The target was a probable nicotinate-nucleotide adenylyltransferase.

Target sequence: MQTVNQTATKVLTETVTAIPHRRVGILGGTFNPPHLGHLIMAQQVGDQLGLDEVRFMPDAQPPHVDEKKTIAVEDRANMVQEAIVDNPLFRLETAEIERGGKSYTYETMKFLKAKHPDTQYYFIIGGDMVDYLHTWYHIDELVKLVTFVGIKRTGYPTTSQYPVIWVDAPLIDISSTQIRQKISHGHSVRYLVPEAVAAYIKEHHLYEQND

Starting minibinder sequence: RRRRIYEKLFRLAEALYRYAKSKGEASDDEFESIRKMSEEELIDYLFVEFNRVTGRNMSFSDFLDALQRYLR

This is the structural model for those sequences.
Amino acid sequence: MQTVNQTATKVLTETVTAIPHRRVGILGGTFNPPHLGHLIMAQQVGDQLGLDEVRFMPDAQPPHVDEKKTIAVEDRANMVQEAIVDNPLFRLETAEIERGGKSYTYETMKFLKAKHPDTQYYFIIGGDMVDYLHTWYHIDELVKLVTFVGIKRTGYPTTSQYPVIWVDAPLIDISSTQIRQKISHGHSVRYLVPEAVAAYIKEHHLYEQND
Amino acid sequence: RRRRIYEKLFRLAEALYRYAKSKGEASDDEFESIRKMSEEELIDYLFVEFNRVTGRNMSFSDFLDALQRYLR
Repeated sequence: MQTVNQTATKVLTETVTAIPHRRVGILGGTFNPPHLGHLIMAQQVGDQLGLDEVRFMPDAQPPHVDEKKTIAVEDRANMVQEAIVDNPLFRLETAEIERGGKSYTYETMKFLKAKHPDTQYYFIIGGDMVDYLHTWYHIDELVKLVTFVGIKRTGYPTTSQYPVIWVDAPLIDISSTQIRQKISHGHSVRYLVPEAVAAYIKEHHLYEQND
Repeated sequence: RRRRIYEKLFRLAEALYRYAKSKGEASDDEFESIRKMSEEELIDYLFVEFNRVTGRNMSFSDFLDALQRYLR
């Protein structure tokens, strides 16, 4: 990498070593249920960015649901915990549960940054969501609070009018909606969710009704 | 000063972007994102792209150390 031999070593040294801080990923979602697509995304981002941890952040009240079809937040949080318990990189983030109600990412990250001003937050989004960042509540302020991380899609442009760090990871086409439908029809969800999550779903009779 | 640090990080990021673009692995629109990055985001970009381009698996702390050595 001959291009990194450019000038002003002392100035860059000052910047690069100035402030040690924790580097924490945030994967927000409803997790109804959590699935392997979530875990793969979180792992690849955490690994490739060298993050100290990646936190799964369940919403208290899903932003796009007009009905109360979503199971209780306690079950969603418990399933996330079951999904991540054996991975030392992963943690549960309860900020949106504790705040309650409908959450805007800006308000949540402002809250977290106020509590942990020395933490650098990396907000993980699917590549398809990057095109919609301009619609996010207070996006121009939010980009100053977090670093957005997108998943690079083979064959799709990696573009944004906002700063995004792109991570090259497998594109996994698994959705919680597909999983809920498979369960309601008595189909297996093996290899779509972790075994502990599948066990939780069965033990608590989740998603057995026609959705 | 911080402006000089930023400009040097940006020039490094631009060099990696141009290399990736020459390999068909980056787009013109991707550069617009890079132009808007903060100093910290430029360091993250450099880290991810360095490992991807070179096929190495440096830790973040080792990358920062290597970056400092190259720039001294």

All structures, and all judgments of whether a change helped or hindered binding, were computed rather than measured.

## Round 1: Positions 68 and 70

With p.Gln68Phe/p.Tyr70Leu, the model rated the binder less likely to bind than the starting design. Both sites lay in the binder's fourth helix, where Gln68 had rested against target Val16 and Tyr70 had made no consistent contact. The variant could not be placed reliably, leaving the cause unclear, and the starting design remained the parent sequence.

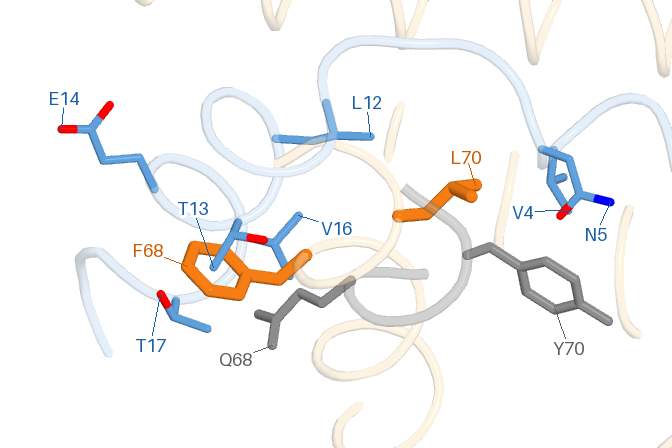
p.Gln68Phe/p.Tyr70Leu overlaid on the earlier pose near target Val16, with old side chains gray, new ones orange and target residues blue. Throughout, dashed lines are the polar contacts of just the one model drawn; the text goes by what most predictions agree on, which may be fewer bonds.

## Round 2: Positions 15 and 68

Binding also became less likely, by the model, after p.Ala15Asn/p.Gln68His. In the binder's first helix, Ala15 had grazed target Thr3, whereas Asn15 found no lasting partner. The binder shifted, and His68 lay against target Leu12 instead of Val16. These small changes did not explain the decline, and neither substitution was kept.

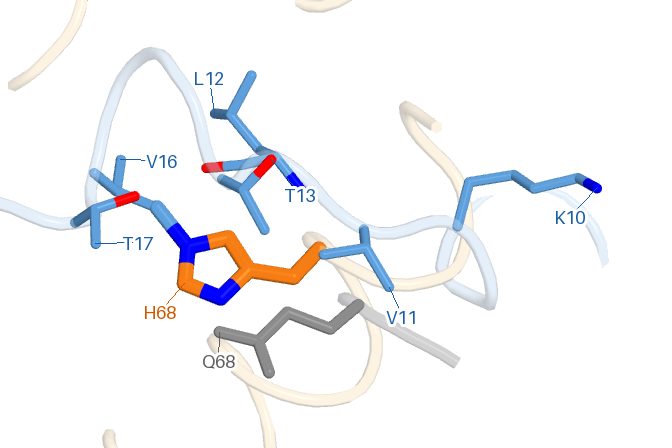
p.Gln68His with target Leu12 and Val16.

## Round 3: Position 40

The single substitution p.Glu40Gln made predicted binding more likely. In the binder's third helix, Glu40 had only brushed Gln120 on a target strand, while Gln40 settled against it in an adjusted pose. Glutamine is about the same size as glutamate but neutral, so shedding a negative charge may have suited this site. The variant became the parent sequence.

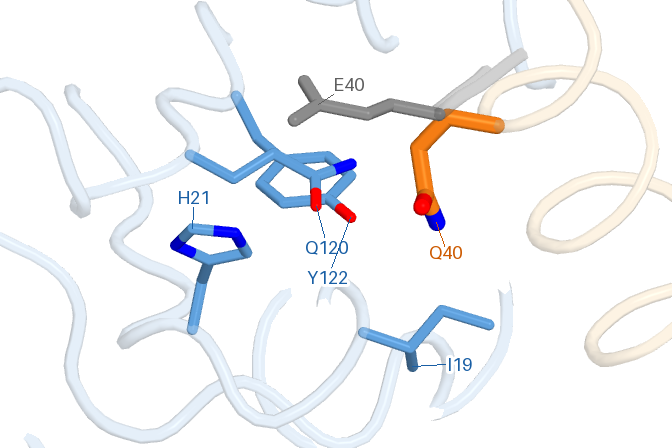
p.Glu40Gln beside target Gln120 and Tyr122.

## Round 4: Positions 29, 43 and 45

The model found p.Asp29Ser/p.Ile43Tyr/p.Tyr45Phe far less likely to bind. Asp29, in the binder's second helix, had leaned on target Thr159, while Ile43 and Tyr45 in the third had marginal contact with target Ile19 and Ile165, respectively. No dependable pose emerged to distinguish lost contact from crowding, and all three substitutions were dropped.

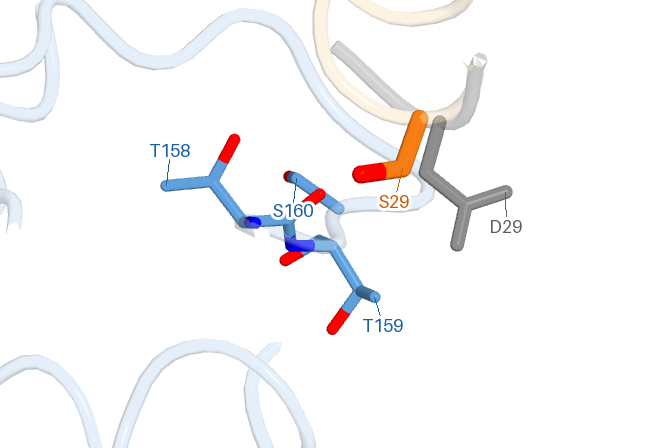
p.Asp29Ser overlaid on the earlier pose beside target Thr158, Thr159 and Ser160.

## Round 5: Positions 30, 40 and 64

After p.Glu30His/p.Gln40Trp/p.Leu64Phe, the modelled likelihood of binding fell sharply. Glu30, in the binder's second helix, had formed a salt bridge with target Lys152, hydrogen-bonded to Thr158 and rested on Trp166. His30 only skimmed this region, and the binder's Glu25 lost its backbone hydrogen bond to Lys152 as the pose moved.

Trp40 reached beyond target Gln120 to Pro20 and His21, and Phe64 met target Thr17 in place of Ile19. The lost polar contacts plausibly outweighed the added packing, although no substitution was isolated. The parent sequence stood.

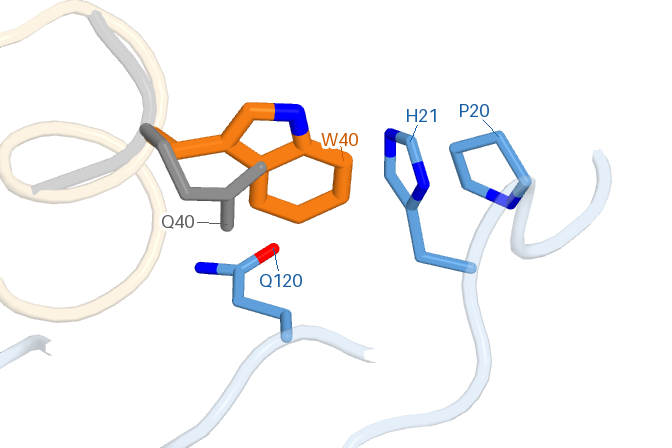
p.Gln40Trp near target Pro20, His21 and Gln120, with the old binder overlaid on the new pose.

## Round 6: Positions 2 and 44

The pair p.Arg2Trp/p.Asp44Pro left the binder much less likely to bind, by the model, and was discarded. Binder Arg2 had lightly touched the target's N-terminal stretch. Asp44, in the third helix, had formed a salt bridge with target Arg23, hydrogen-bonded to Gln120 and Tyr122, and nestled against Leu49, Tyr122 and Ile165. Proline cannot supply those polar bonds and tends to disrupt helices, which may explain why no reliable pose was found.

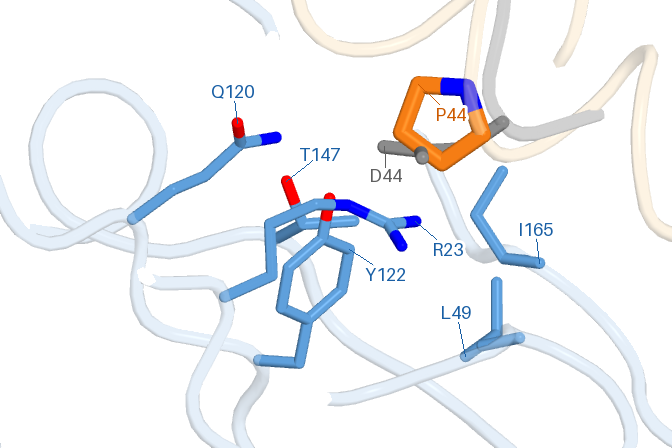
p.Asp44Pro overlaid on the earlier pose among target Arg23, Leu49, Tyr122 and Ile165.

## Round 7: Position 44

On its own, p.Asp44Leu made binding far less likely in the model. Leucine favors helices and might have suited target Leu49 and Ile165, yet the variant had no trustworthy pose. This suggested that the site needed the carboxylate that paired with target Arg23 and accepted hydrogen bonds, even amid hydrophobic neighbors. Asp44 was retained.

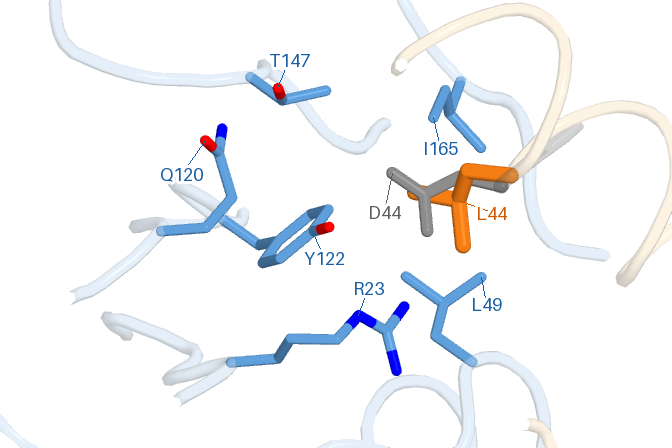
p.Asp44Leu with target Arg23, Leu49, Gln120 and Tyr122.

## Round 8: Positions 33, 39 and 48

The model judged p.Ser33Phe/p.Glu39Gln/p.Val48Lys much less likely to bind. Ser33, in the binder's second helix, had hydrogen-bonded to the backbone of target Tyr162 and Val164. Phe33, lacking a hydroxyl, instead pressed against target Val130, Ser160, Val164 and Trp166. In the third helix, Gln39 grazed target Thr15 as Glu39 had. Lys48 kept valine's contact with target Leu49, added Gln48 and Ile165, and hydrogen-bonded to the Trp166 backbone.

The binder moved, bringing its Phe47 onto target Gly50 but costing Asp29 and Gln40 their packing and Lys36 its hydrogen bond to the target Gln161 backbone. The longer side chains may have displaced more than they gained. None was carried forward.

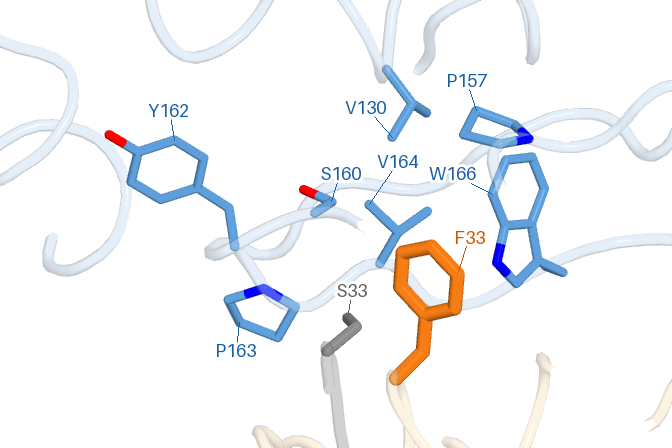
p.Ser33Phe among target Val130, Ser160, Val164 and Trp166.

## Round 9: Positions 30, 60 and 64

Predicted binding became far less likely with p.Glu30Tyr/p.Phe60Asp/p.Leu64Tyr. Tyrosine removed the charge that had paired with target Lys152. In the binder's fourth helix, Phe60 had lain against target Arg23 and Leu64 against Ile19, and both became more polar. Without a credible pose, blame could not be apportioned, and the parent sequence was unchanged.

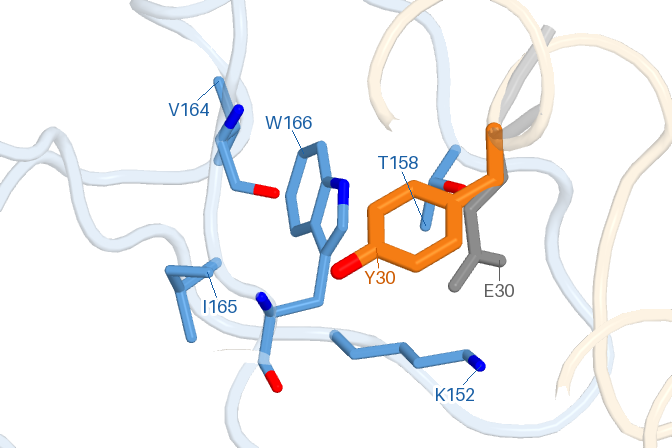
p.Glu30Tyr overlaid on the earlier pose near target Lys152, Thr158 and Trp166.

## Round 10: Positions 44 and 68

The combination p.Asp44Lys/p.Gln68Met was far less likely to bind, according to the model, and was set aside. Lysine put a positive charge where aspartate had paired with target Arg23, and methionine replaced the glutamine resting on target Val16. No pose was convincing. Repulsion was plausible, though round 7 suggested that losing the aspartate was enough.

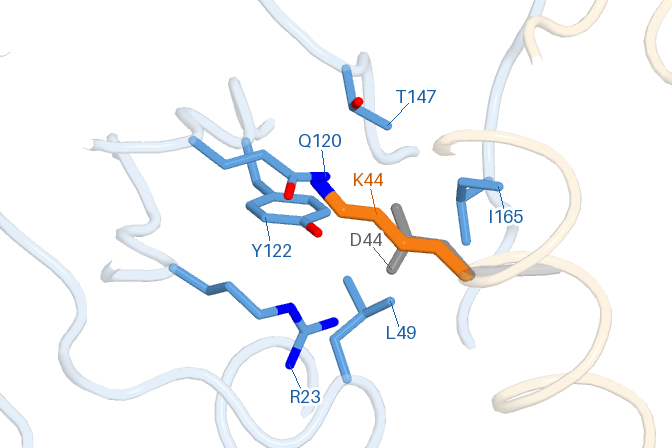
p.Asp44Lys overlaid on the earlier pose near target Arg23 and Tyr122.

## Round 11: Positions 5, 41 and 72

With p.Ile5Leu/p.Glu41Gln/p.Arg72Gln, the binder was more likely to bind, by the model. In a shifted pose, Leu5 in the first helix met target Thr15 and Val16, whereas Ile5 had met Leu12. Gln41, in the third helix, kept glutamate's contact with target Pro163 and added Thr147. The terminal Gln72 brushed target Leu12, where arginine had lacked a regular partner. A neutral amide may have sat more comfortably beside Pro163, but the gain belonged to the set, which became the parent sequence.

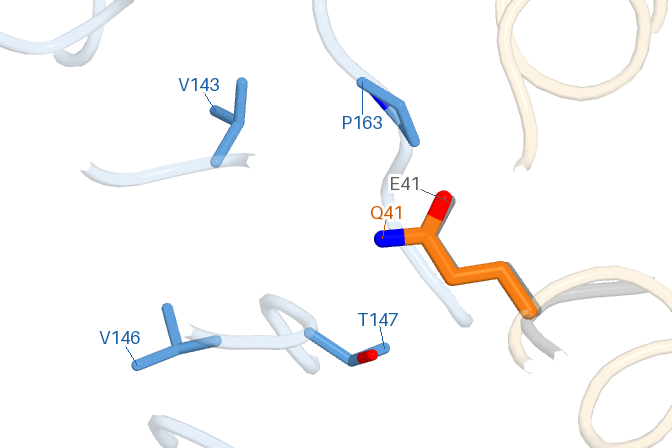
p.Glu41Gln beside target Thr147 and Pro163.

## Round 12: Positions 40 and 60

The modelled likelihood of binding was about the same after p.Gln40Asn/p.Phe60Tyr. The shorter Asn40 lost glutamine's hydrogen bond and most of its contact with target Gln120, while Tyr60 lay on target Arg23 as phenylalanine had. Elsewhere, binder Ser27 bonded to the target Thr158 backbone and binder Leu64 reached Val16, but Gln41 left Pro163. Gains and losses perhaps balanced, and the parent sequence was kept.

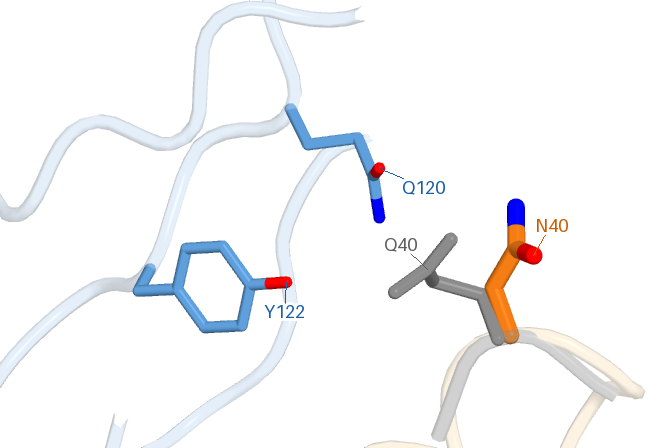
p.Gln40Asn with target Gln120 and Tyr122.

## Round 13: Position 40

By the model, p.Gln40Arg left the binder about as likely to bind. Arg40 touched target Pro20 and Gln120 but lacked glutamine's hydrogen bond. The pose shifted, adding packing at binder Leu5, Glu30 and Gln72 while weakening contacts at Ser33 and Gln41. This tolerance fitted the idea that round 3 had benefited more from removing an acid than from a particular bond. Gln40 stayed.

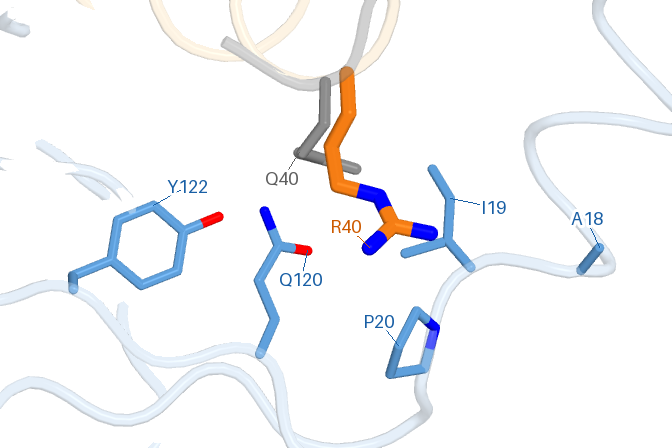
p.Gln40Arg near target Pro20 and Gln120.

## Round 14: Positions 1 and 37

The model rated p.Arg1Ser/p.Met37Tyr more likely to bind. Neither residue at position 1 engaged the target consistently. In the loop between the binder's second and third helices, Met37 had touched target Ile165, whereas Tyr37 spread across Pro163, Val164 and Ile165 and hydrogen-bonded to the Val164 backbone.

As the binder moved, its Glu49 formed a salt bridge with target Lys152 and its Phe47 reached Gly50. Binder Ser33 exchanged its bonds to the Tyr162 and Val164 backbone for one to Thr158, and Lys36 lost its bond to Gln161. Tyrosine's combination of ring and hydroxyl was the likelier contributor, though it was not tested alone. Both substitutions entered the parent sequence.

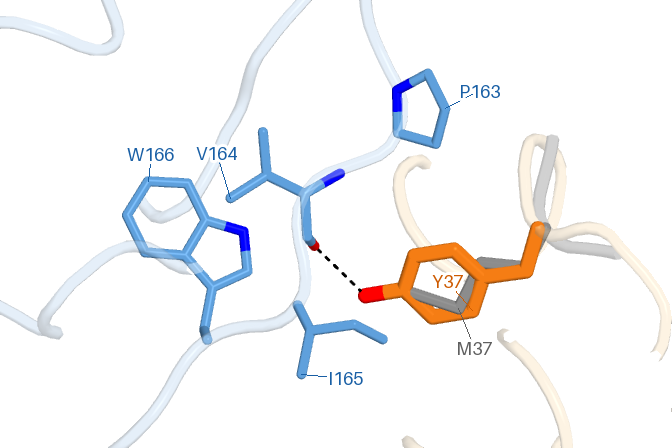
p.Met37Tyr against target Pro163, Val164 and Ile165.

## Round 15: Positions 39, 44 and 71

Binding was much less likely, in the model's estimate, with p.Glu39Ala/p.Asp44Tyr/p.Leu71Val. Binder Glu39 and Leu71 had had no persistent target contacts, while Asp44 had still bonded to target Arg23 and Tyr122. As with every other replacement of Asp44, no reliable pose resulted, again implicating the lost carboxylate. The variant was abandoned.

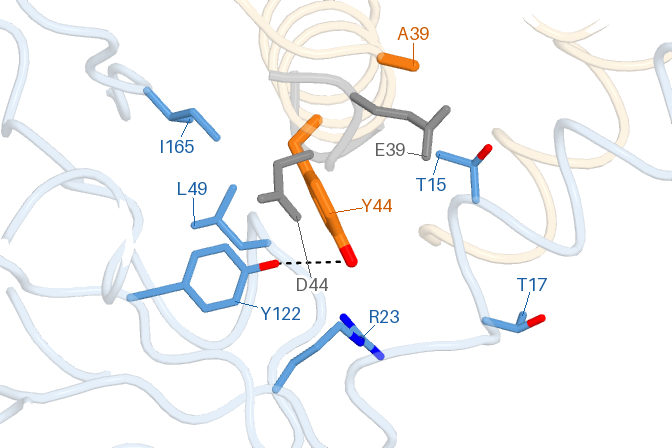
p.Asp44Tyr and p.Glu39Ala with target Thr15, Arg23, Leu49 and Tyr122.

## Round 16: Position 33

The substitution p.Ser33Gln made little difference to the predicted likelihood of binding. Serine had bonded to the target Thr158 backbone. The longer glutamine rested on target Thr159 and hydrogen-bonded to Trp166 and the backbone of Ser160, Tyr162 and Val164. The pose shifted, however, and binder Gln72 left target Thr9. The richer network brought no clear gain, perhaps because ordering a flexible side chain has a cost, and Ser33 remained.

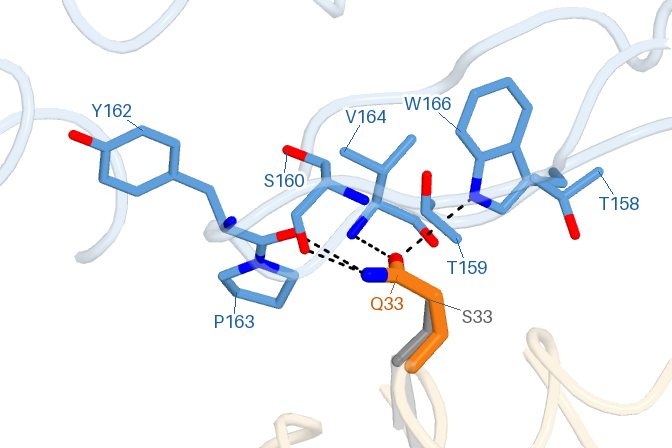
p.Ser33Gln with target Thr159, Ser160, Tyr162, Val164 and Trp166.

## Round 17: Position 4

After p.Arg4Glu, the binder was about as likely to bind as before, by the model. Neither side chain at this first-helix position held a target contact, which probably explained why reversing the charge was tolerated. Binder Ser27 and Gln68 gained hydrogen bonds to target Thr158 and Thr13, respectively, without evident benefit. The substitution was not adopted.

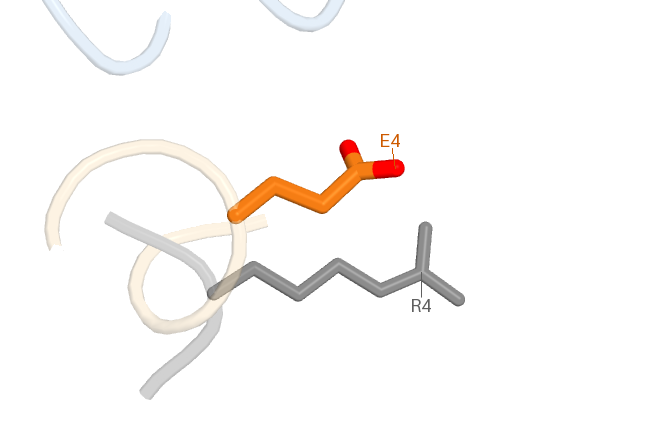
p.Arg4Glu, with no target residue close enough to be drawn.

## The final design and the target's preferences

The best design came from round 14 and carried p.Arg1Ser/p.Ile5Leu/p.Met37Tyr/p.Glu40Gln/p.Glu41Gln/p.Arg72Gln. Its interface was confidently predicted, and by the model it was far more likely to bind than the starting design.

Final sequence: SRRRLYEKLFRLAEALYRYAKSKGEASDDEFESIRKYSEQQLIDYLFVEFNRVTGRNMSFSDFLDALQRYLQ

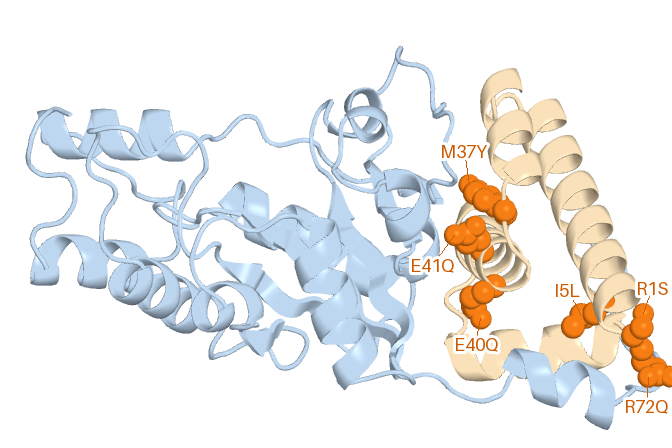
The final complex, with the target pale blue, the binder pale orange and side chains that differ from the start shown as orange spheres.

Most clearly, the predictions favored aspartate at binder position 44, paired with target Arg23 and Tyr122. Around it, hydrophobic Phe47 and Val48 covered target Leu49, and an aromatic residue at 60 lay against Arg23. Glutamine was preferred to glutamate at 40, facing target Gln120, where arginine served about equally well.

With less certainty, because these substitutions came in groups, the predictions favored tyrosine at 37 and glutamine at 41 around target Pro163, and retaining Glu30, which shared target Lys152 with binder Glu49. Polar serine or glutamine at 33 suited the target's loop backbone.

The model argued for avoiding hydrophobic, aromatic, proline or positive replacements of Asp44. It also disfavored combinations that removed Glu30 or put large rings at 33, 40 or 64, even when they added packing.